The site on this target poses a problem of mixed charge. Positive side chains (R46, K51, R60, K67, R77, K86) sit among negative ones (E59, E70, E81, E82), with the greasier surfaces of Y47, L85, V87 and Y89 between them. A binder has to answer each charge with its opposite and still place carbon against the nonpolar patches. The target is an HxlR family transcriptional regulator from Chitinophaga, a member of a family of bacterial DNA-binding proteins.

Nobody has measured binding here: the structures and the outcomes below all come from a structure prediction model.

Target sequence: MKKLQSTNQENRQKIIASCPISYTLSLIEGRWKPMILHQLFSGVSRYSELKKVITIITERMLTAELKELELRGLIHRTAYEEVQLKVEYKLTDRGESLRTVFNQLWQWGKADRTALLTEKVAEAN

Starting binder, 89 residues: SKELAKYFIKKIDELMQKVADNPGDDKEKNEKLHDQMLDAIEEYLKKSGLSDQVDDVKEILLKEVPELNAENVINSHKYAKKIVKKLSQ

Folding the sequences together gives this model.
Amino acid sequence: MKKLQSTNQENRQKIIASCPISYTLSLIEGRWKPMILHQLFSGVSRYSELKKVITIITERMLTAELKELELRGLIHRTAYEEVQLKVEYKLTDRGESLRTVFNQLWQWGKADRTALLTEKVAEAN
Amino acid sequence: SKELAKYFIKKIDELMQKVADNPGDDKEKNEKLHDQMLDAIEEYLKKSGLSDQVDDVKEILLKEVPELNAENVINSHKYAKKIVKKLSQ
Repeated sequence: MKKLQSTNQENRQKIIASCPISYTLSLIEGRWKPMILHQLFSGVSRYSELKKVITIITERMLTAELKELELRGLIHRTAYEEVQLKVEYKLTDRGESLRTVFNQLWQWGKADRTALLTEKVAEAN
Repeated sequence: SKELAKYFIKKIDELMQKVADNPGDDKEKNEKLHDQMLDAIEEYLKKSGLSDQVDDVKEILLKEVPELNAENVINSHKYAKKIVKKLSQ
């Protein structure tokens, strides 16, 4: 019912307001945003290149995710309409400031996932 | 060419008419028709030797019209035709 859904949303907003980690995750979490931001940190800026490297995302979902990241002030869209139509997305200063956070998340995730896979292989033997 | 552009503009006109005739705002049906319009524009670009423009053109169209419906179909129709004509020059 609407009251239960509103109560869950109110609790989410209270957590974001009181916890800086929860606030940070609310900006970048989701199925696609971490992967999109990772590519931008790697130097990809052309929309067409983002589409090529994130092969399983639909164009409709990619444009929606990029729009939300721009509304959050993390990236900036530029469209060039001279001879050819070209669209680029680049990190803003605010988005760039997340680079070290993403590097640490990536390193921790890589190490933890590798350790769990190694444990699974040892158990199967 | 201008003849190829006229052919694809006619295909877009037909798909937009189906959106305009869609009673009850069936979002799933409208999304499929929207995808068919984008596929037609992609086919036009590929046949016109403009395959490197496909992704950027589709992004621009989806940015301008994220969701196609009977309320916005006339303006979306005009915008898509304008892009096709511009690229045909």

The starting binder meets the target mainly through its helices 2 and 3. Each variant below is built on the running best, which at first is this starting design. Both chains have a residue 59 and a residue 63, so the text says which chain is meant.

### Variant 1: D55E/D56W

Both swaps are in binder helix 3. D55 lies against target Y47 and S48, with the like charge of target E59 close by. D56 forms a salt bridge with R46, lies against L85 and K86, and hydrogen-bonds to the backbone of V87. Can a longer acid and a large aromatic take over these jobs?

Result: the variant is far inferior by the score, and the running best stays. The model no longer settles on a placement for the binder, so there are no new contacts to read. A likely reason is that tryptophan has no negative charge to offer R46, though the pair doesn't show how much D55E contributes.

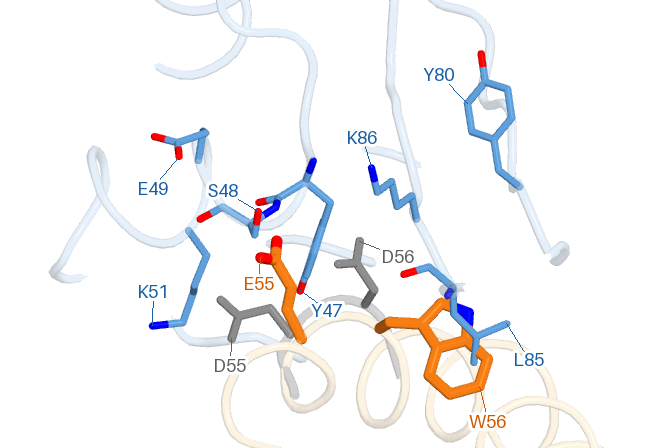
D55E and D56W laid onto the earlier design's pose near target Y47, S48, K51, L85 and K86, with old side chains gray, new ones orange and the target's residues blue. In every panel, a dashed line is a polar contact in that particular model; the description keeps to bonds found in a majority of the models.

### Variant 2: D56P

The same aspartate, D56, is now changed alone, to proline. Its contacts are still the R46 salt bridge, the packing on L85 and K86, and the hydrogen bond to the V87 backbone. What happens when a helix residue that does all this becomes a rigid, uncharged one?

Result: by the model, this variant is far less likely to bind, and it is not kept. Again no dependable placement emerges. Proline carries no charge for R46 and fits poorly inside a helix, so the swap probably harms both the contact and the helix that presents it.

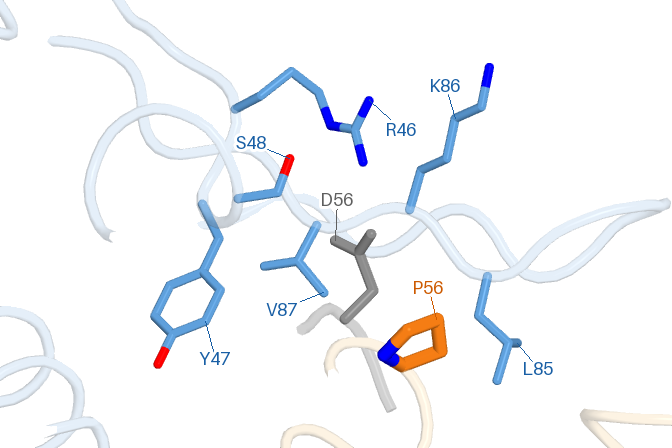
D56P laid onto the earlier design's pose, near target R46, L85, K86 and V87.

### Variant 3: P66D

P66 sits in the loop after helix 3, where its backbone hydrogen-bonds to target R60. Target K67 is nearby. Does an acidic side chain serve better here than proline?

Result: the variant comes out ahead in the prediction, so P66D is carried forward. D66 forms a salt bridge with K67, while the listed backbone bond to R60 goes, as does the packing of binder L87 on target L85. The new pairing of opposite charges is the likely gain, and it seems to outweigh those losses.

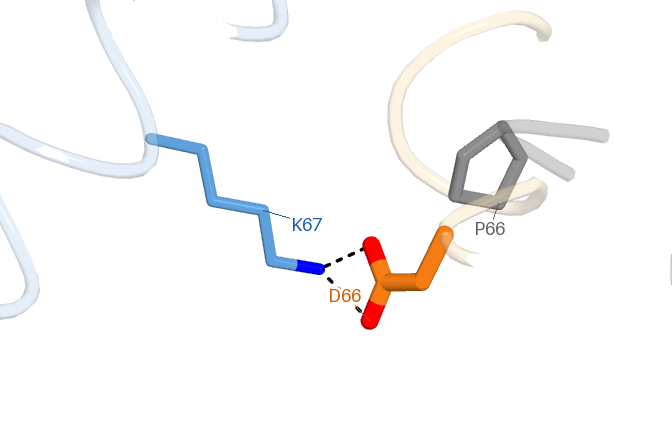
P66D in the loop after helix 3, facing target K67.

### Variant 4: E31A/E59D

E31, in helix 2, packs on target R60 and forms a salt bridge with it. Binder E59, in helix 3, packs on Y47 and V87, pairs with R77 and hydrogen-bonds to Y89. One swap removes a charge, and the other keeps the charge on a shorter side chain. How much do these two glutamates matter?

Result: it is expected to be a far weaker binder, and the running best stands. A31 makes only slight contact with R60. D59 keeps R77 and Y89 and adds a hydrogen bond to T63, but its packing on V87 is gone. Lost charge at 31 and lost reach at 59 are both plausible causes, and this pair can't separate them.

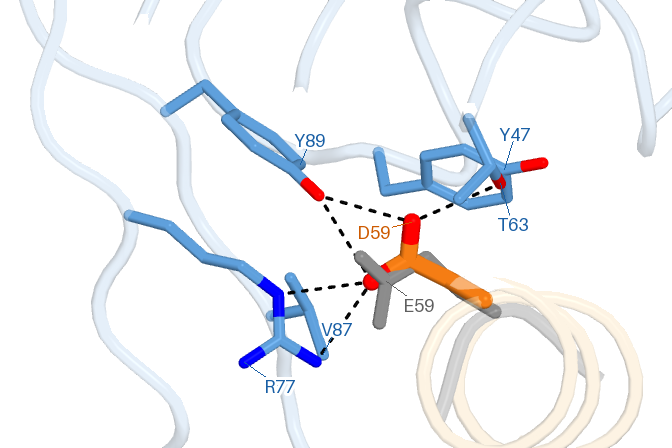
E59D in helix 3 among target Y47, T63, R77, V87 and Y89.

### Variant 5: K6E

K6 is in helix 1 and has no steady contact with the target. Does reversing a charge this far from the interface change anything?

Result: the prediction puts the variant level with the running best, which is retained. E6 finds no steady partner either. Binder E59 gains some packing on target T63, without a visible effect on the score. With no direct contact at stake, little change is unsurprising.

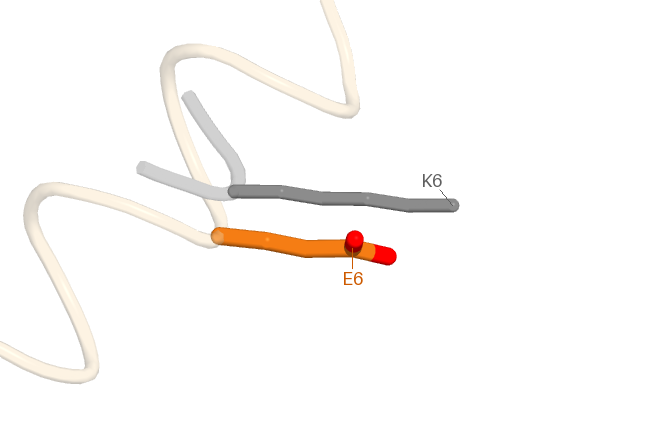
K6E in helix 1, with no target residue close enough to draw.

### Variant 6: I60L

I60, in helix 3, packs on target L85 and V87. Leucine is the same size and just as nonpolar, but branches differently. Does the shape matter?

Result: the two are even by the score, and isoleucine stays. L60 keeps L85 but loses its listed contact with V87. The likely reading is that a similar nonpolar side chain does enough here.

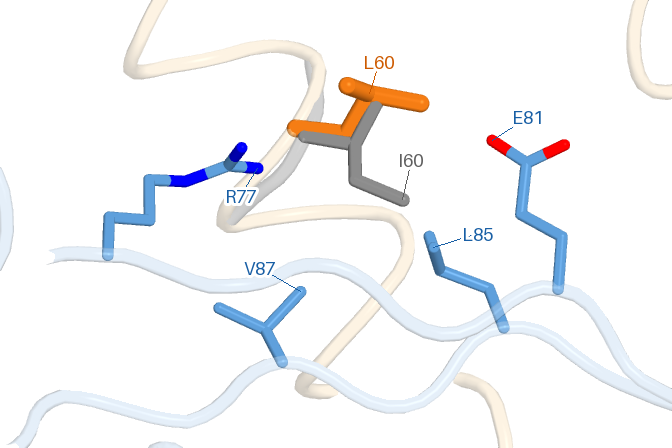
I60L in helix 3, near target L85 and V87.

### Variant 7: D56K/K63R

D56 still holds R46 and the V87 backbone. Binder K63, later in helix 3, packs on target R77 with the like charges of R77 and K67 close by. The variant reverses the charge at 56 and keeps it positive at 63. Can lysine find a different way to hold on, and does arginine improve on lysine?

Result: the variant is predicted to bind more weakly, and neither swap is kept. K56 hydrogen-bonds to the backbone of Y80 and packs on L85, K86 and V87, but the salt bridge with R46 is gone. R63 gains a salt bridge with E70 yet remains near K67 and R77. Binder Q53 also loses its hydrogen bond to the L85 backbone. Placing positive charge at 56 near R46 and K86 is a likely cost, though the swaps were not tested apart.

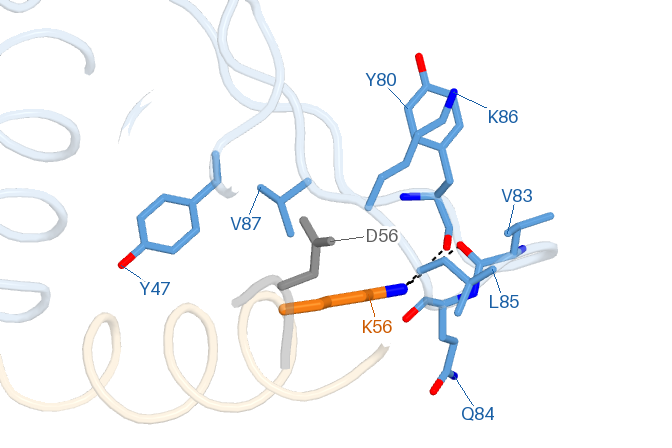
D56K in helix 3, near target Y80, L85, K86 and V87.

### Variant 8: D35E

D35, in helix 2, forms a salt bridge with target R60. Glutamate has the same charge on a longer side chain. Is the extra length a help or a burden?

Result: neither, by the model, and the running best is unchanged. E35 keeps the salt bridge with R60. D55 gains packing on K51, and binder E59 on target T63, with no clear effect. Retaining the negative charge probably explains the tie.

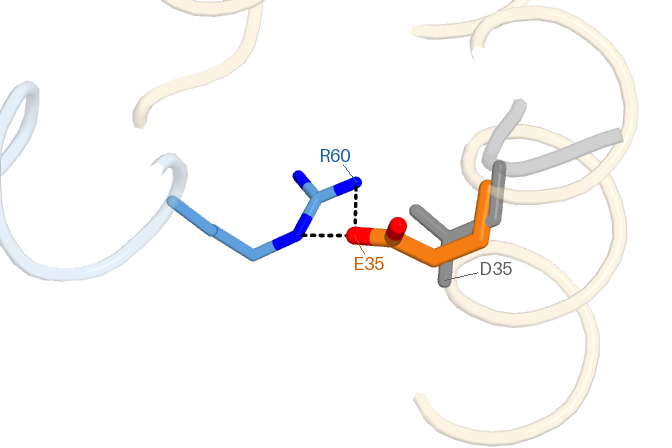
D35E in helix 2, facing target R60.

### Variant 9: K63Y/Y79K

K63 still packs on R77, close to positive charge. Y79, in helix 4, makes only slight contact with target E81. One swap trades a positive charge for an aromatic ring with a hydroxyl, and the other does the reverse. Do these positions prefer the exchange?

Result: the variant is more likely to bind, by the model, and both swaps are carried forward. Y63 packs on target T63, K67 and R77, hydrogen-bonds to E70, and bonds to K67 through its backbone. K79 forms a salt bridge with E81. D55 also gains packing and a salt bridge with K51. Removing like charge at 63 and adding opposite charge at 79 both look helpful, but the credit can't be divided.

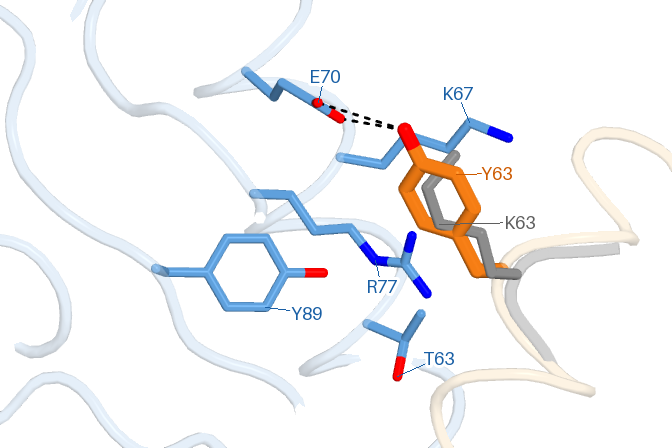
K63Y in helix 3, among target T63, K67, E70 and R77.

### Variant 10: D55V/E59Y

In the new running best, D55 packs on Y47, S48 and K51 and pairs with K51, still near the like charge of target E59. Binder E59 packs on Y47, T63, V87 and Y89, pairs with R77 and hydrogen-bonds to Y89. Could nonpolar and aromatic side chains do better in this partly greasy area?

Result: this variant falls far behind in the prediction, and the running best stays. The model finds no reliable placement. Two acids are lost at once, leaving K51 and R77 without these partners, which is a likely cause. Which loss matters more is unknown.

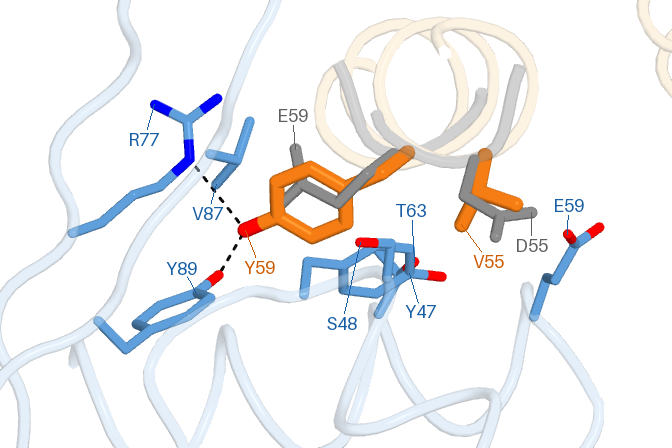
D55V and E59Y laid beside target Y47, S48, T63, R77, V87 and Y89.

### Variant 11: E31R

E31 packs on target R60 and forms a salt bridge with it. Arginine would put positive beside positive. Does the interface suffer?

Result: no real difference is predicted, and E31 remains. R31 hardly contacts R60. The likely explanation is that R60 still has other partners in the binder, including D35, so this salt bridge is not essential.

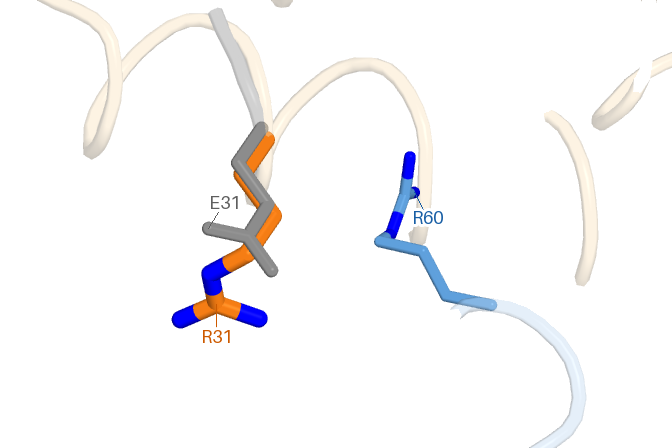
E31R in helix 2, near target R60.

### Variant 12: L15I/P23E

L15, in helix 1, and P23, in a loop, both lack steady contact with the target. Do changes in the binder's own framework reach the interface?

Result: the variant scores on a par with the running best, which stays. Neither new residue touches the target steadily. D55 loses its packing and salt bridge with K51, yet the prediction hardly moves, so that contact may be a modest contributor.

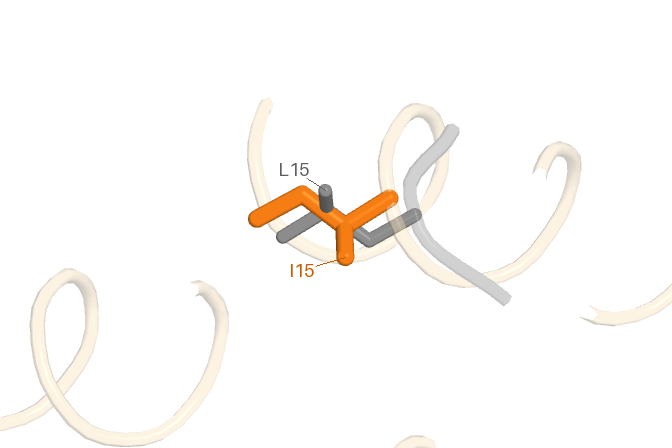
L15I in helix 1, with no target residue close enough to draw.

### Variant 13: D55E/L62N

D55 contacts Y47, S48 and K51. L62, also in helix 3, packs on target E59, R60 and T63. One swap lengthens an acid, and the other replaces a nonpolar side chain with a polar one. Does the surface accept both?

Result: the variant is inferior by the score, and is set aside. E55 packs on Y47, S48 and target E59, whose like charge is close, and loses K51. N62 keeps R60 and T63 but not E59, and H34 loses its hydrogen bond to R60. Crowding two negative charges at 55 is one plausible cost, but N62 may share the blame.

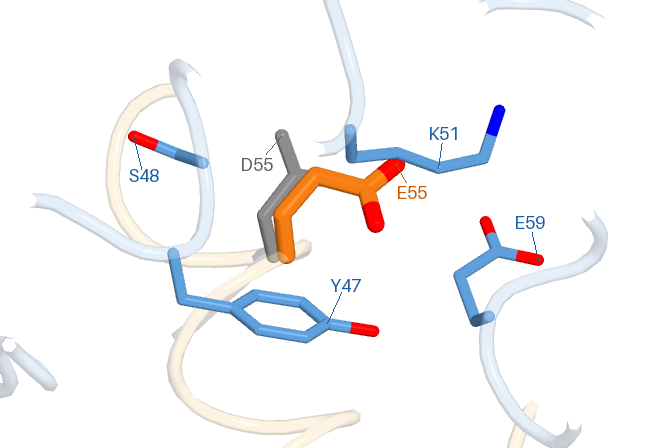
D55E in helix 3, near target Y47, S48, K51 and E59.

### Variant 14: E59D/L62F

Binder E59 pairs with R77 and reaches Y47, T63, V87 and Y89, while L62 packs on target E59, R60 and T63. Here the acid gets shorter and the nonpolar neighbor gets larger. Can one compensate for the other?

Result: it is expected to be a weaker binder, so both original residues stay. D59 keeps R77, Y47, V87 and Y89 and hydrogen-bonds to T63, but no longer packs on it. F62 touches the same three residues as L62. Elsewhere, E31 loses packing on R60, and D55 its salt bridge with K51. The contacts explain the drop only partly; the shorter acid may fill the space less well.

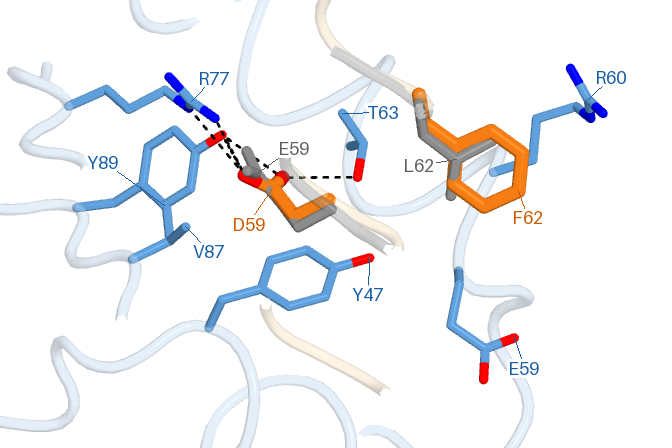
E59D and L62F in helix 3, near target Y47, E59, R60, T63, R77 and Y89.

### Variant 15: D66E

D66, gained earlier, packs on K67 and forms a salt bridge with it. Does a longer acid improve the pairing?

Result: the score barely distinguishes the two, and D66 stays. E66 makes the same contacts with K67. The same charge likely does the same work.

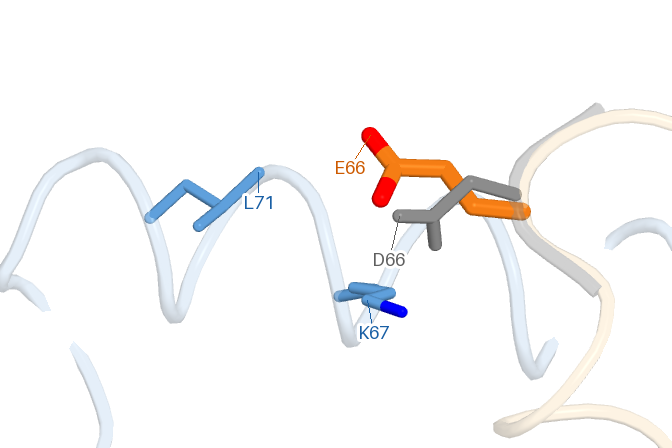
D66E in the loop after helix 3, facing target K67.

### Variant 16: L38D

L38, in helix 2, only grazes target R60. An acid might seem a natural partner for that arginine. Does it find it?

Result: the variant is less likely to bind, by the model, and leucine is kept. D38 makes no steady contact with the target. H34 loses its hydrogen bond to R60 and binder E59 its packing on T63, while the backbone of D52 gains a bond to R46. These shifts don't fully explain the result; a charge where the binder had a nonpolar side chain may disturb the binder itself.

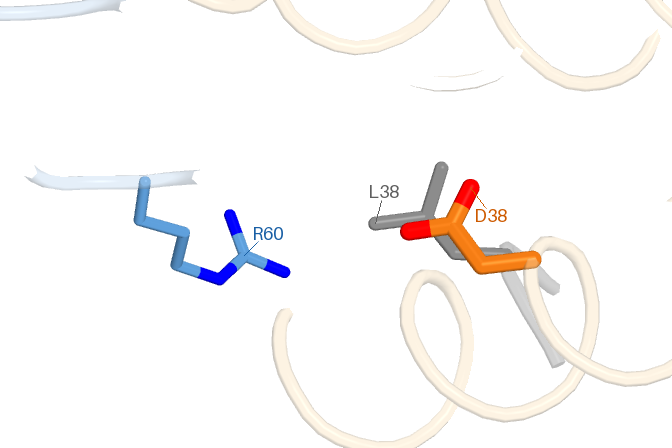
L38D in helix 2, near target R60.

### Variant 17: D66W

D66 holds K67 by opposite charge. Can a large aromatic hold the same lysine without one?

Result: the prediction calls it even, and D66 remains. W66 packs on K67 but has no salt bridge. The side chain of Y63 now hydrogen-bonds to K67, in place of its backbone, and binder E59 loses packing on T63. Broad contact with the lysine probably makes up for the missing charge.

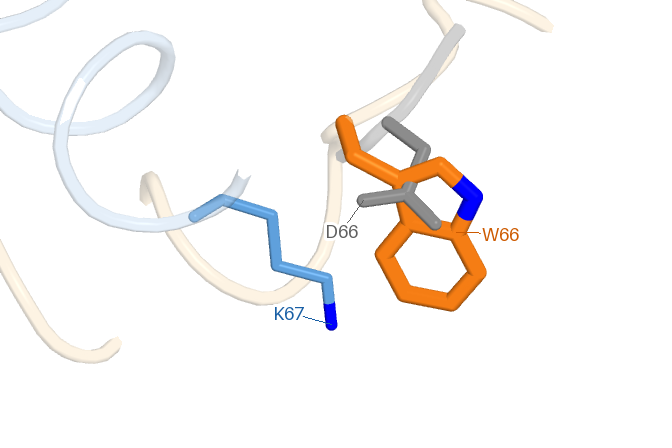
D66W in the loop after helix 3, against target K67.

### Variant 18: E31Y/D35E

E31 and D35 both form salt bridges with R60. The variant gives up one acid for an aromatic and lengthens the other. Is one acid enough?

Result: apparently so, since the variant matches the running best, which stays. Y31 packs on R60, and E35 keeps its salt bridge. One remaining negative partner, with the ring alongside, likely satisfies the arginine.

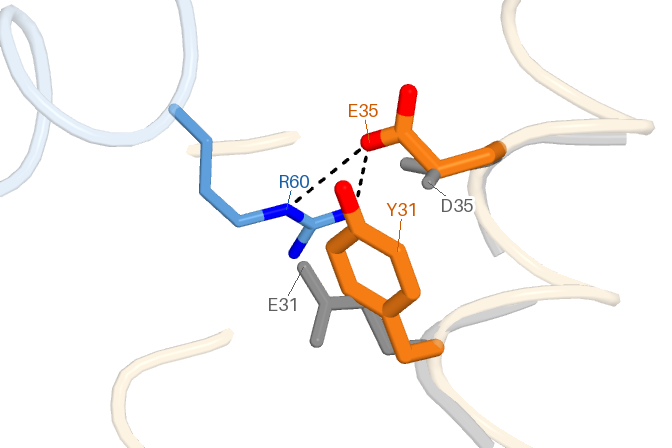
E31Y and D35E in helix 2, around target R60.

### Variant 19: Q53S/K58Q

Q53, in helix 3, packs on Q84 and hydrogen-bonds to the backbone of L85. K58 packs on target E59 and forms a salt bridge with it. Both swaps shorten or neutralize. How much do these edge contacts carry?

Result: hardly any change is predicted, and both original residues stay. S53 and Q58 make only slight contacts, and D55 loses K51 while I60 loses L85. The backbone of D52 gains a bond to R46. These contacts probably add little that the rest of helix 3 doesn't already supply.

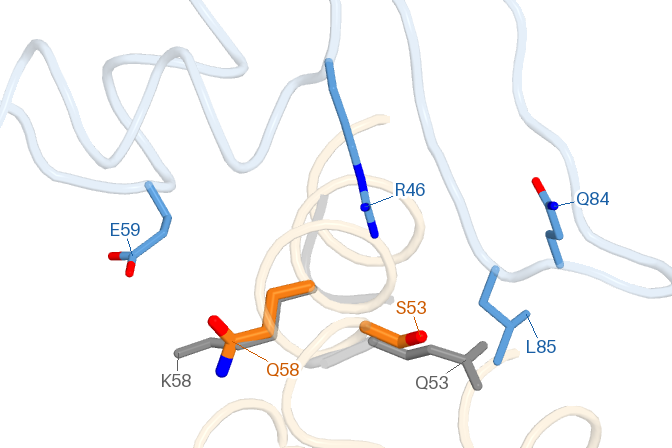
Q53S and K58Q in helix 3, near target R46, E59, Q84 and L85.

### The final design

The overall best is the starting design with P66D, K63Y and Y79K. It is predicted to bind far more tightly than the start.

Final binder: SKELAKYFIKKIDELMQKVADNPGDDKEKNEKLHDQMLDAIEEYLKKSGLSDQVDDVKEILLYEVDELNAENVINSHKKAKKIVKKLSQ

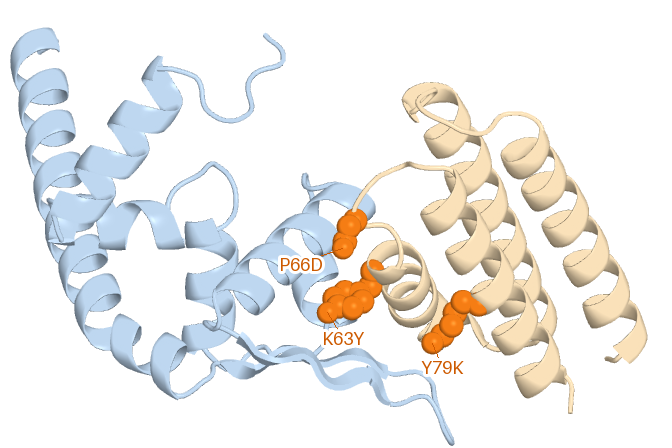
The whole final complex, with the target pale blue, the binder pale orange and the side chains that differ from the start shown as orange spheres.

### What this target wants from a binder

The predictions favor a helix 3 that carries the interface with well-placed acids. Position 56 has the clearest case: aspartate pairs with R46 and bonds to the V87 backbone, and proline alone is enough to ruin the prediction. Tryptophan and lysine also fall behind there, each alongside another swap. At 59, glutamate suits R77, Y89 and the nonpolar surface around them. Aspartate and tyrosine both do worse, but always in company. At 55, aspartate is the safer choice near K51 and target E59, with the same caution.

Position 60 wants a nonpolar side chain, and leucine serves about as well as isoleucine. Leucine at 62 is worth keeping, although its replacements were never tested alone. At 63, tyrosine is favored over a positive charge near K67 and R77, and lysine at 79 answers E81, but those two gains arrived together.

Position 66 needs a partner for K67: aspartate, glutamate and tryptophan are level in the prediction, and aspartate beats proline. Around R60 there is slack. Position 31 accepts arginine, or tyrosine when 35 is glutamate, and 35 accepts either acid. Positions 53 and 58 also tolerate weaker contacts. What the predictions advise against is proline or lost negative charge at 56, and a charge at 38, where leucine does better despite hardly touching the target.